Engineer: A phenylalanine sits in a loop just past a pair of aspartates in our target, a TrmB family transcriptional regulator from Halobacteria.

The target is: MNRDALRRALENADLTAYQAKAYLTLIDNGRLSAVDVAEKATIPTSQIYKTLRSLEGMGFIEIIEQDTLHAEPRDLTAVQSQLRKRGALLSDAADELEERWTRPTANEHRVSVVKHAETVIERVRDRLSEVAVSAELSVTMEQLITLGPDLMAAAERGVVVHVSVYDDDDVTQRCRDADLLDSPIEIRVASIPGPFLAILDRRSTYFTPNDRADETYGVLIEDEILSFINHWYFRTCLWDVSPTVDAVPSGRMTYLSLEEFLRDIGPLYHQGATISVTIVGCTGKSDRTNTVHGEISGLFYPGVLEGIESPSLGQLSTFSTVFIDTDETRYSVGSWGAVFEDIEALTIRIDDIVFPSQPSTDGTERSEIAGTRADDS

The starting minibinder is: MSPELKKRVKEVKKKYPQFAPGLEEALEQLELWKGREPTDEEVEAIAEQRMKDYANRIGKFAEKNK

A model of the two together, with the target as the first chain:
């Protein structure tokens, strides 16, 4: 920093031009008479005594009065403190402006654009502490490491967390090194590169392009319909085609897609299996979530009446309904955006599958396929 | 799907007859996105994913009922 820049910094820290010049002259030369300070700093003699008294009052210099008035700089504690206080004030102001800019007073915008990918990641980190039901993410390995603790905490609260990670390097080994294997979150290695994407509680979607030299933006979405579009992209293009990271936790894995659930259990149901489930879903006009326990008693999807037992995701995307019997009643369960069903499924967990047994005679078990269970709701 | 790819898929299904439906669909989706057929490594990775997913969600119940 040159001397002029230092002088201007002192002026920005509440010194006058004369005070800054006089102080720097004393720093450069040590003890001087008032007349010598005025001469070296080019300060009028009518101003020098006032200027030196002001610097003394700030604790920057010491005045020595013998035959003539002399001044010398004190240690740098006082001037450094004043400069650092001003810097902190400016830093705090910058932070306050950023906070006010990102805090809408009326949320009329369902979609916001931000300039920096870091803003998107920071927003997701904040929102993961509040997520209640589901989190679906497409990430790089670096982003997964950054978000890992927040994702683990969400999963410990019972949030269903699905992560697709893409990296050029060995993802399985990097997950091992980061202690993400055997975690409560479900991680798959993406077969194709995707953007950063986070879909939280079926309503909040956070997006930024990955690893492009000319890409510097993010998108924040607070809209269920736009989040559904991104959810369908995540499920079909990233998740369904992605291999599982080694050592994924078993036995408690939960579906976030009724279509994926139905594809997996449809053949088993038609072969006579009894399938018990726990469904977290929304009922009717209420946005409240409910947990329902029951057994599958019917399936309805394109081709079921024509005897199709192994539907594809493409077929199921047209419509998919699962009927469950509880102790009290039969519910129809639909996918995201269900209009006609009793329950819109948010999460589906298989609690048990009882396969048809073999016929038995006095201690010999029988295997019996119960035949197809027609869906007639 | 080429005859060679179909043969590999049949071999995987024979090894795991309870293997969850959707292996062909996942491979077709991957082909669409990549603009080429899956490599042998990609087929193995997807098949392994389907096997692990089936084992974690469904296959444990079959073992329980033995």

Analyst: Every structure and outcome here is a computed expectation and may not reflect real binding. Each step is compared with the parent, the best design so far. Residues we number up to 66 are the binder's, and higher ones are the target's.

Engineer: The start has no reliable pose, so no contacts to go by. How does Asp53Asn/Lys60Glu, in helix 3, rate: helpful, harmful or neutral?

Analyst: Harmful, by prediction, so the start remains the parent. There is still no settled pose to explain why.

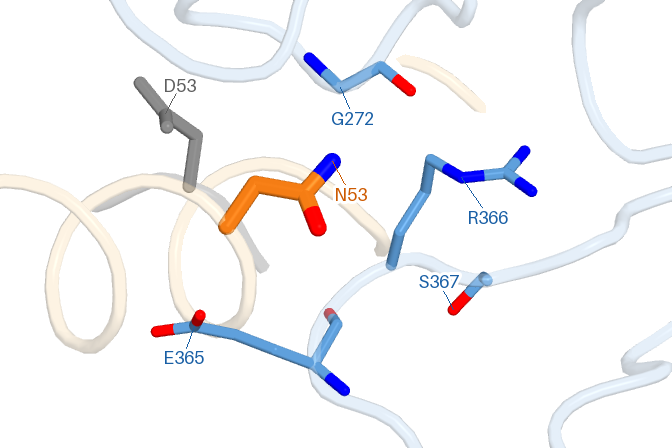
Asp53Asn near the target's Gly272 and Arg366, with the old binder overlaid on the new pose, the old side chain gray, the new one orange and target residues blue. Here and below, any dashes link polar atoms that lie close in one sampled model; the description keeps to bonds found in a majority of the models.

Engineer: Loop residue Phe19 and Lys34 in helix 2 likewise lack known partners. Does Phe19Glu/Lys34Tyr improve predicted binding?

Analyst: Yes, and it becomes the parent. A pose emerges in which Tyr34 grazes Ser191 and Glu19 has no lasting partner. Such sparse contact doesn't explain the gain.

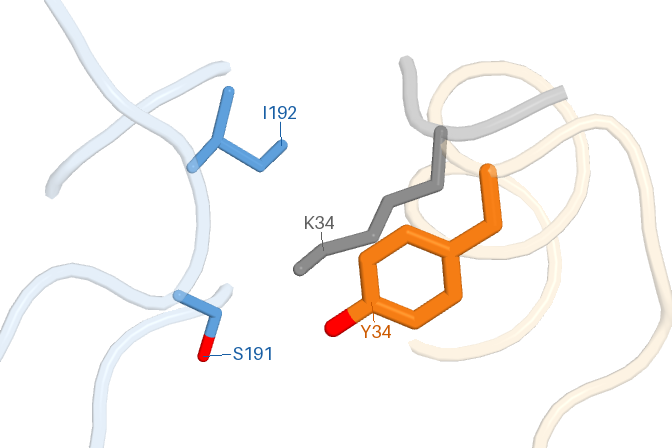
Lys34Tyr with the target's Ser191 and Ile192.

Engineer: Trp33 rests on Ile192, and Lys64 forms a salt bridge with Asp352. Is the target held more firmly with Trp33Tyr/Lys64Phe?

Analyst: About as firmly, in the model, so the parent stays. Tyr33 keeps Ile192 and adds Cys237, while Phe64 finds no stable contact. Either both changes matter little or they offset each other.

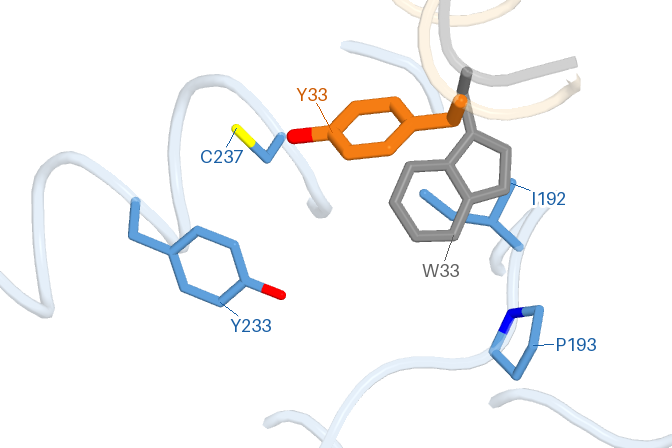
Trp33Tyr with the target's Ile192, Tyr233 and Cys237.

Engineer: Arg50 binds Asp240 through a salt bridge and a backbone hydrogen bond, close to the like-charged Arg263. Lys60 lies against Met253. What does Arg50His/Lys60Pro do to affinity?

Analyst: It sharply reduces predicted affinity, and no dependable pose remains. Proline lacks the amide hydrogen a helix needs, so disruption of helix 3 is plausible, though the pair doesn't isolate it.

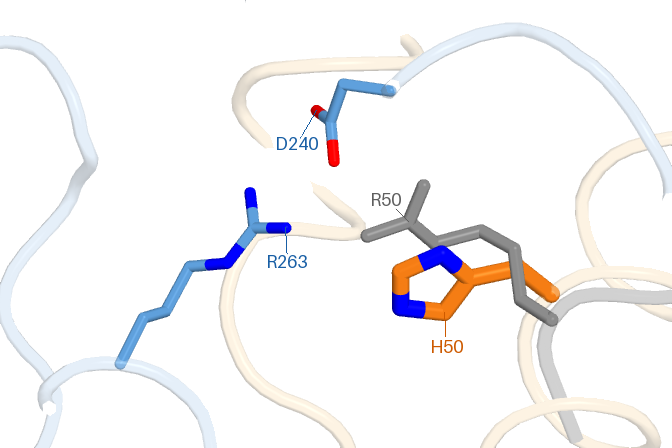
Arg50His overlaid on the parent's pose, with the target's Asp240 and Arg263.

Engineer: Gln29 touches Val241, and Ala62 touches the loop phenylalanine, Phe355. How would you rate Gln29Phe/Ala62Ile?

Analyst: It is predicted to help, and both substitutions carry forward. Phe29 has no consistent contact, while Ile62 stays on Phe355, perhaps covering more of the ring. The pose also shifts: Pro21 meets Pro267, Trp33 trades Ile192 for Val241, and Tyr34 hydrogen-bonds to Ser191. Glu25 loses a salt bridge to Arg263, and Arg50 its backbone bond to Asp240. Neither substitution can take sole credit.

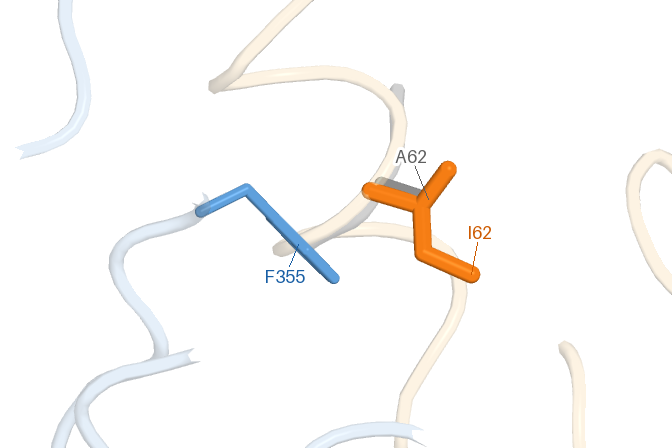
Ala62Ile with the target's Phe355.

Engineer: Lys64 pairs with Asp352. Asn65 lies on Phe355 and hydrogen-bonds to the Ile353 backbone. Does Lys64Arg/Asn65Glu improve binding?

Analyst: No, modelled binding worsens. Arg64 keeps the salt bridge and bonds to the Ile353 backbone, but Glu65 retains only Phe355. Contacts with Pro243, Arg188 and Arg263 drop away elsewhere. Glutamate may be the problem, since it cannot donate a side-chain hydrogen bond and brings negative charge toward an acidic strand.

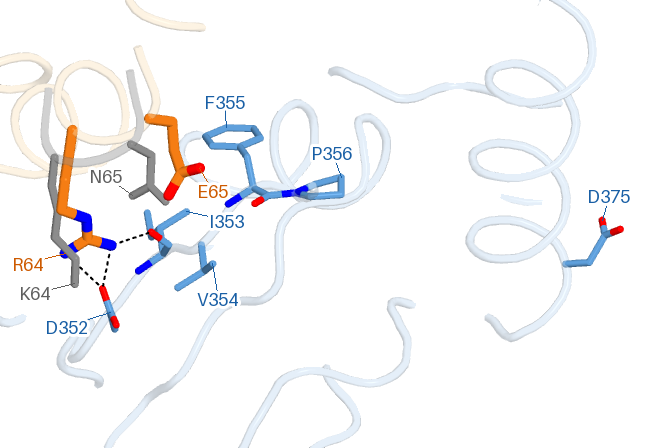
Lys64Arg/Asn65Glu with the target's Asp352, Ile353 and Phe355.

Engineer: Gln49 lies across Arg188, Ser242, Pro243 and Thr244, bonding to the Thr244 backbone. Phe61 nestles against Met253 and the strand from Ile350 to Ile353. Does Gln49Ile/Phe61Tyr leave the target more firmly bound?

Analyst: Much less firmly, by prediction. Ile49 keeps only Ser242 and Pro243, and Tyr61 loses Met253 and Asp351. The pose moves, costing contacts at Pro21, Trp33 and Tyr34. Isoleucine probably lacks glutamine's reach and polar tip, and the added hydroxyl may fit poorly at 61.

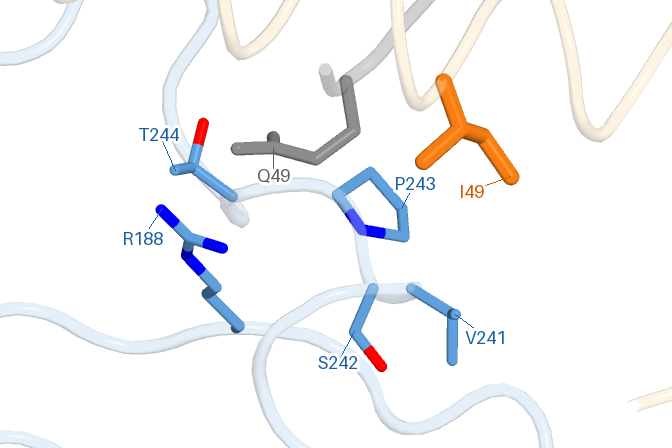
Gln49Ile with the target's Arg188 and Val241 through Thr244.

Engineer: Asp53 forms a salt bridge with Arg188, although the acidic Glu186 and Asp264 are close. With Gln49 placed as before, what does Gln49Asn/Asp53Val do to affinity?

Analyst: Predicted affinity falls steeply. The binder takes a different pose, with Asn49 bonded to the Gln271 backbone and Val53 lacking a regular partner. Shortening one side chain and removing the other's charge likely releases Arg188, and both replacements are poorer helix formers.

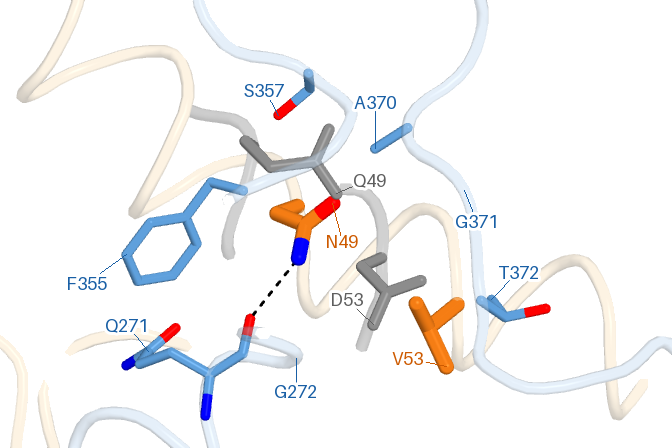
Gln49Asn/Asp53Val with the old binder overlaid on the new pose, near the target's Gln271, Gly272 and Phe355.

Engineer: Ala26 just brushes Asp240, and Trp33 covers Thr236, Cys237 and Val241. Is Ala26Leu/Trp33Leu helpful, harmful or neutral?

Analyst: Very harmful, the model suggests. Leu26 makes no lasting contact, and Leu33 sits on Ile192 and Cys237. Phe29 reaches Thr236 and Cys237, and Asn65 bonds to the Phe355 backbone, but Pro21 loses Pro267 and Tyr34 loses its hydrogen bonds to Ser191 and the Val241 backbone. Position 33 may need a broad ring, or 26 may need to stay small.

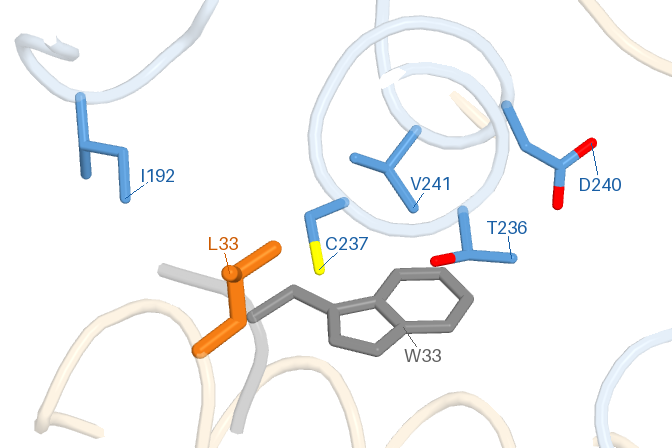
Trp33Leu with the target's Ile192, Thr236, Cys237 and Val241.

Engineer: Ile58 presses on Ile353, while Asn65 engages that residue's backbone and Phe355. Does Ile58Leu/Asn65Phe improve binding?

Analyst: No, predicted binding is far worse, with no trustworthy pose. Phenylalanine cannot make asparagine's hydrogen bond, which would fit the Glu65 result, but the altered shape at 58 could also contribute.

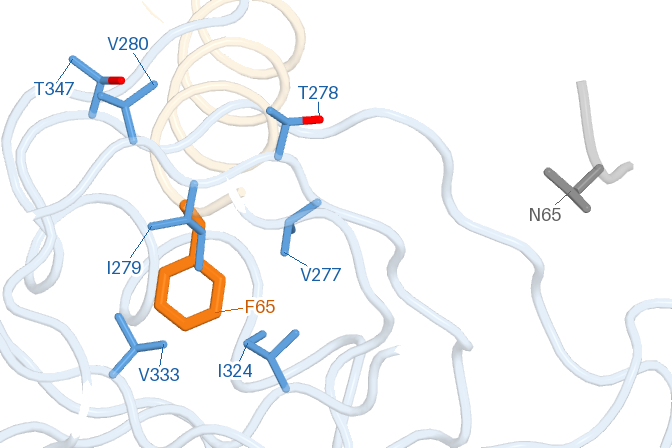
Asn65Phe overlaid on the parent's pose, with the target's Ile279, Ile324 and Val333.

Engineer: Gln49 still spans Arg188 and the Pro243 loop, and Phe61 sits between Met253 and the strand. Is the hold firmer with Gln49Ala/Phe61Trp?

Analyst: It is predicted to be much weaker. Ala49 loses Arg188 and Thr244, and Trp61 loses Asp351. As the pose shifts, Phe29 gains Cys237 and Trp33 gains Tyr233, but Leu30 and Trp33 leave Val241, and Tyr34 loses its Ser191 bond. Lost reach at 49 is a common thread, though a larger ring at 61 may also displace the binder.

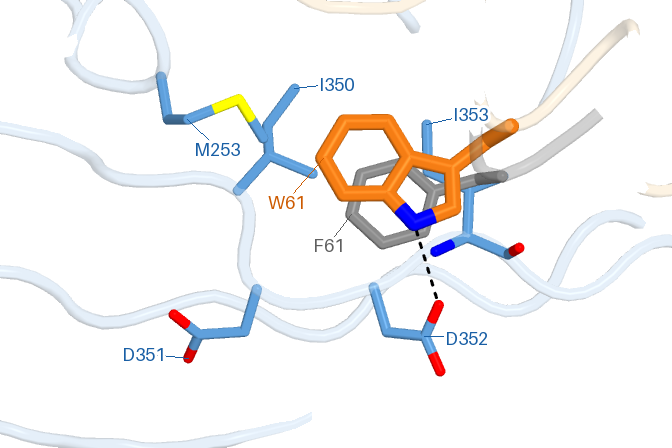
Phe61Trp with the target's Met253 and Ile350 through Ile353.

Engineer: Phe29 has no fixed partner. Arg50 now pairs with Asp264 but lies against the positive Arg263. What does Phe29Asn/Arg50His do to affinity?

Analyst: It raises predicted affinity and becomes the parent. Asn29 also has no regular contact, while His50 hydrogen-bonds to the Asp240 backbone. Glu25 regains Arg263 and reaches Leu313 and the Gly314 backbone, and Asp53 no longer crowds Asp264. A mostly uncharged histidine may relieve repulsion with Arg263, though Asn29 could contribute. This also makes proline the likelier culprit in Arg50His/Lys60Pro.

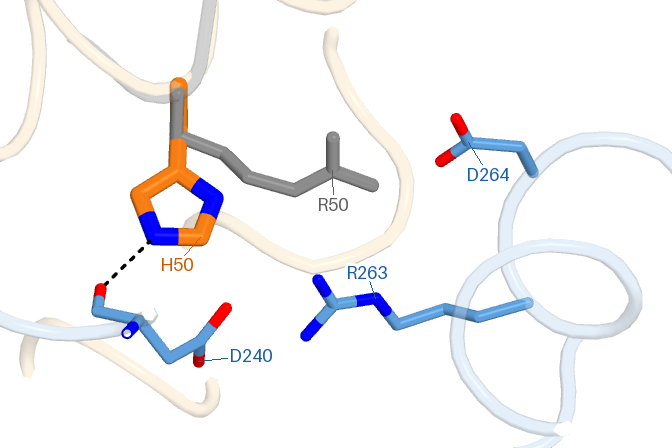
Arg50His with the target's Asp240, Arg263 and Asp264.

Engineer: Besides pairing with Arg263, Glu25 touches Ser312 and Leu313 and bonds to the Leu313 and Gly314 backbone. Ala26 skims Asp240 and Val241. How does Glu25Tyr/Ala26Tyr rate?

Analyst: It is predicted to hurt badly, leaving no credible pose. Two large rings probably crowd this stretch, consistent with the earlier Leu26 variant.

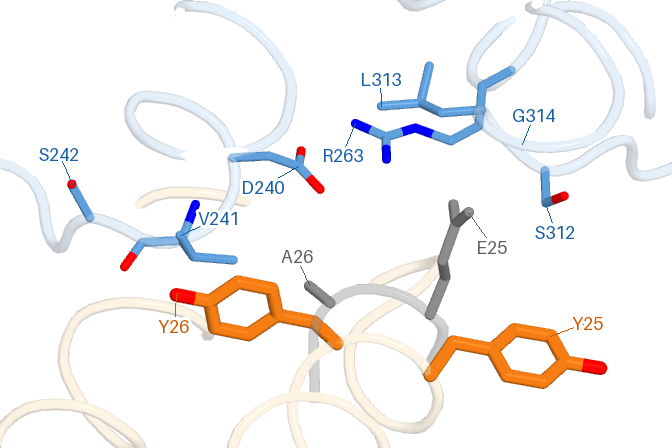
Glu25Tyr/Ala26Tyr overlaid on the parent's pose, with the target's Asp240, Val241, Arg263 and Leu313.

Engineer: Glu25 has those same partners, and Lys64 still pairs with Asp352. Does Glu25Asp/Lys64Arg improve binding?

Analyst: No, the prediction is roughly neutral, so the parent stays. Arg64 keeps the salt bridge, while the shorter Asp25 touches only Ser312. Glu25's polar contacts may therefore be dispensable, unless Arg64 compensates.

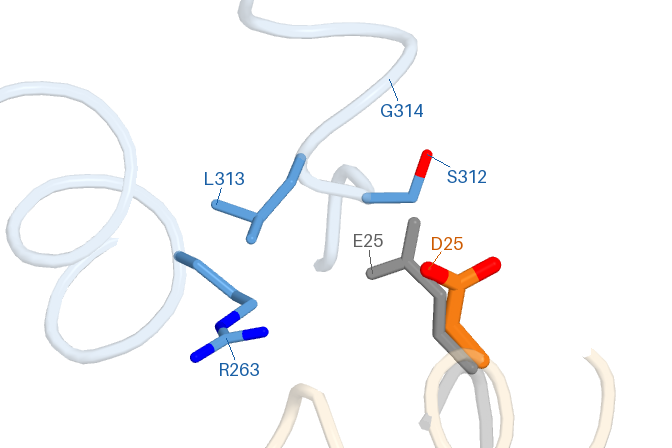
Glu25Asp with the target's Arg263, Ser312, Leu313 and Gly314.

Engineer: Which design comes out best?

Analyst: The current parent, which is Phe19Glu/Gln29Asn/Lys34Tyr/Arg50His/Ala62Ile relative to the start. It is predicted to bind far better, with a confidently modelled interface.

Its sequence is: MSPELKKRVKEVKKKYPQEAPGLEEALENLELWYGREPTDEEVEAIAEQHMKDYANRIGKFIEKNK

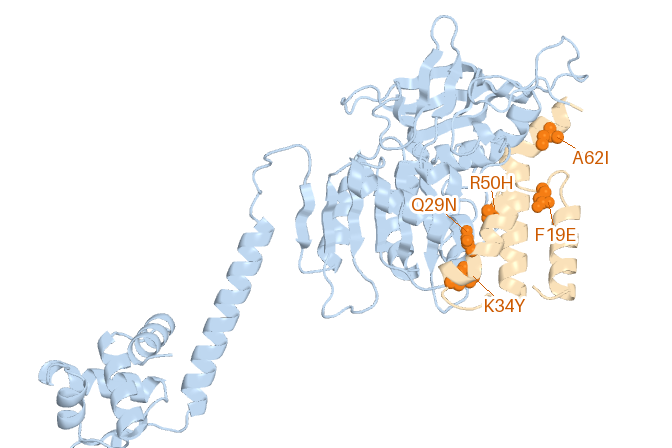
The final complex, with the target pale blue, the binder pale orange and side chains that differ from the start as orange spheres.

Engineer: What does this target want from a binder?

Analyst: The predictions favor nonpolar packing in two areas. Leu30, Trp33, Tyr34 and Ile46 gather around the target's Val241, with Tyr34 also bonding to Ser191. Ile58, Phe61 and Ile62 cover the stretch from Ile350 to Phe355, where Asn65 supplies backbone hydrogen bonds.

Between those areas, they favor a long polar Gln49 and an acidic Asp53 at Arg188, and histidine at 50 beside Asp240 and Arg263. Arg57 bonds to the backbone at Arg252 and Thr254, but is never varied. Positions 25 and 64 appear to tolerate conservative changes.

The predictions disfavor bulk at 26, leucine at 33, shorter side chains at 49, proline in helix 3, larger rings at 61, and glutamate or phenylalanine at 65. Every step pairs substitutions, so each single-position preference remains an inference.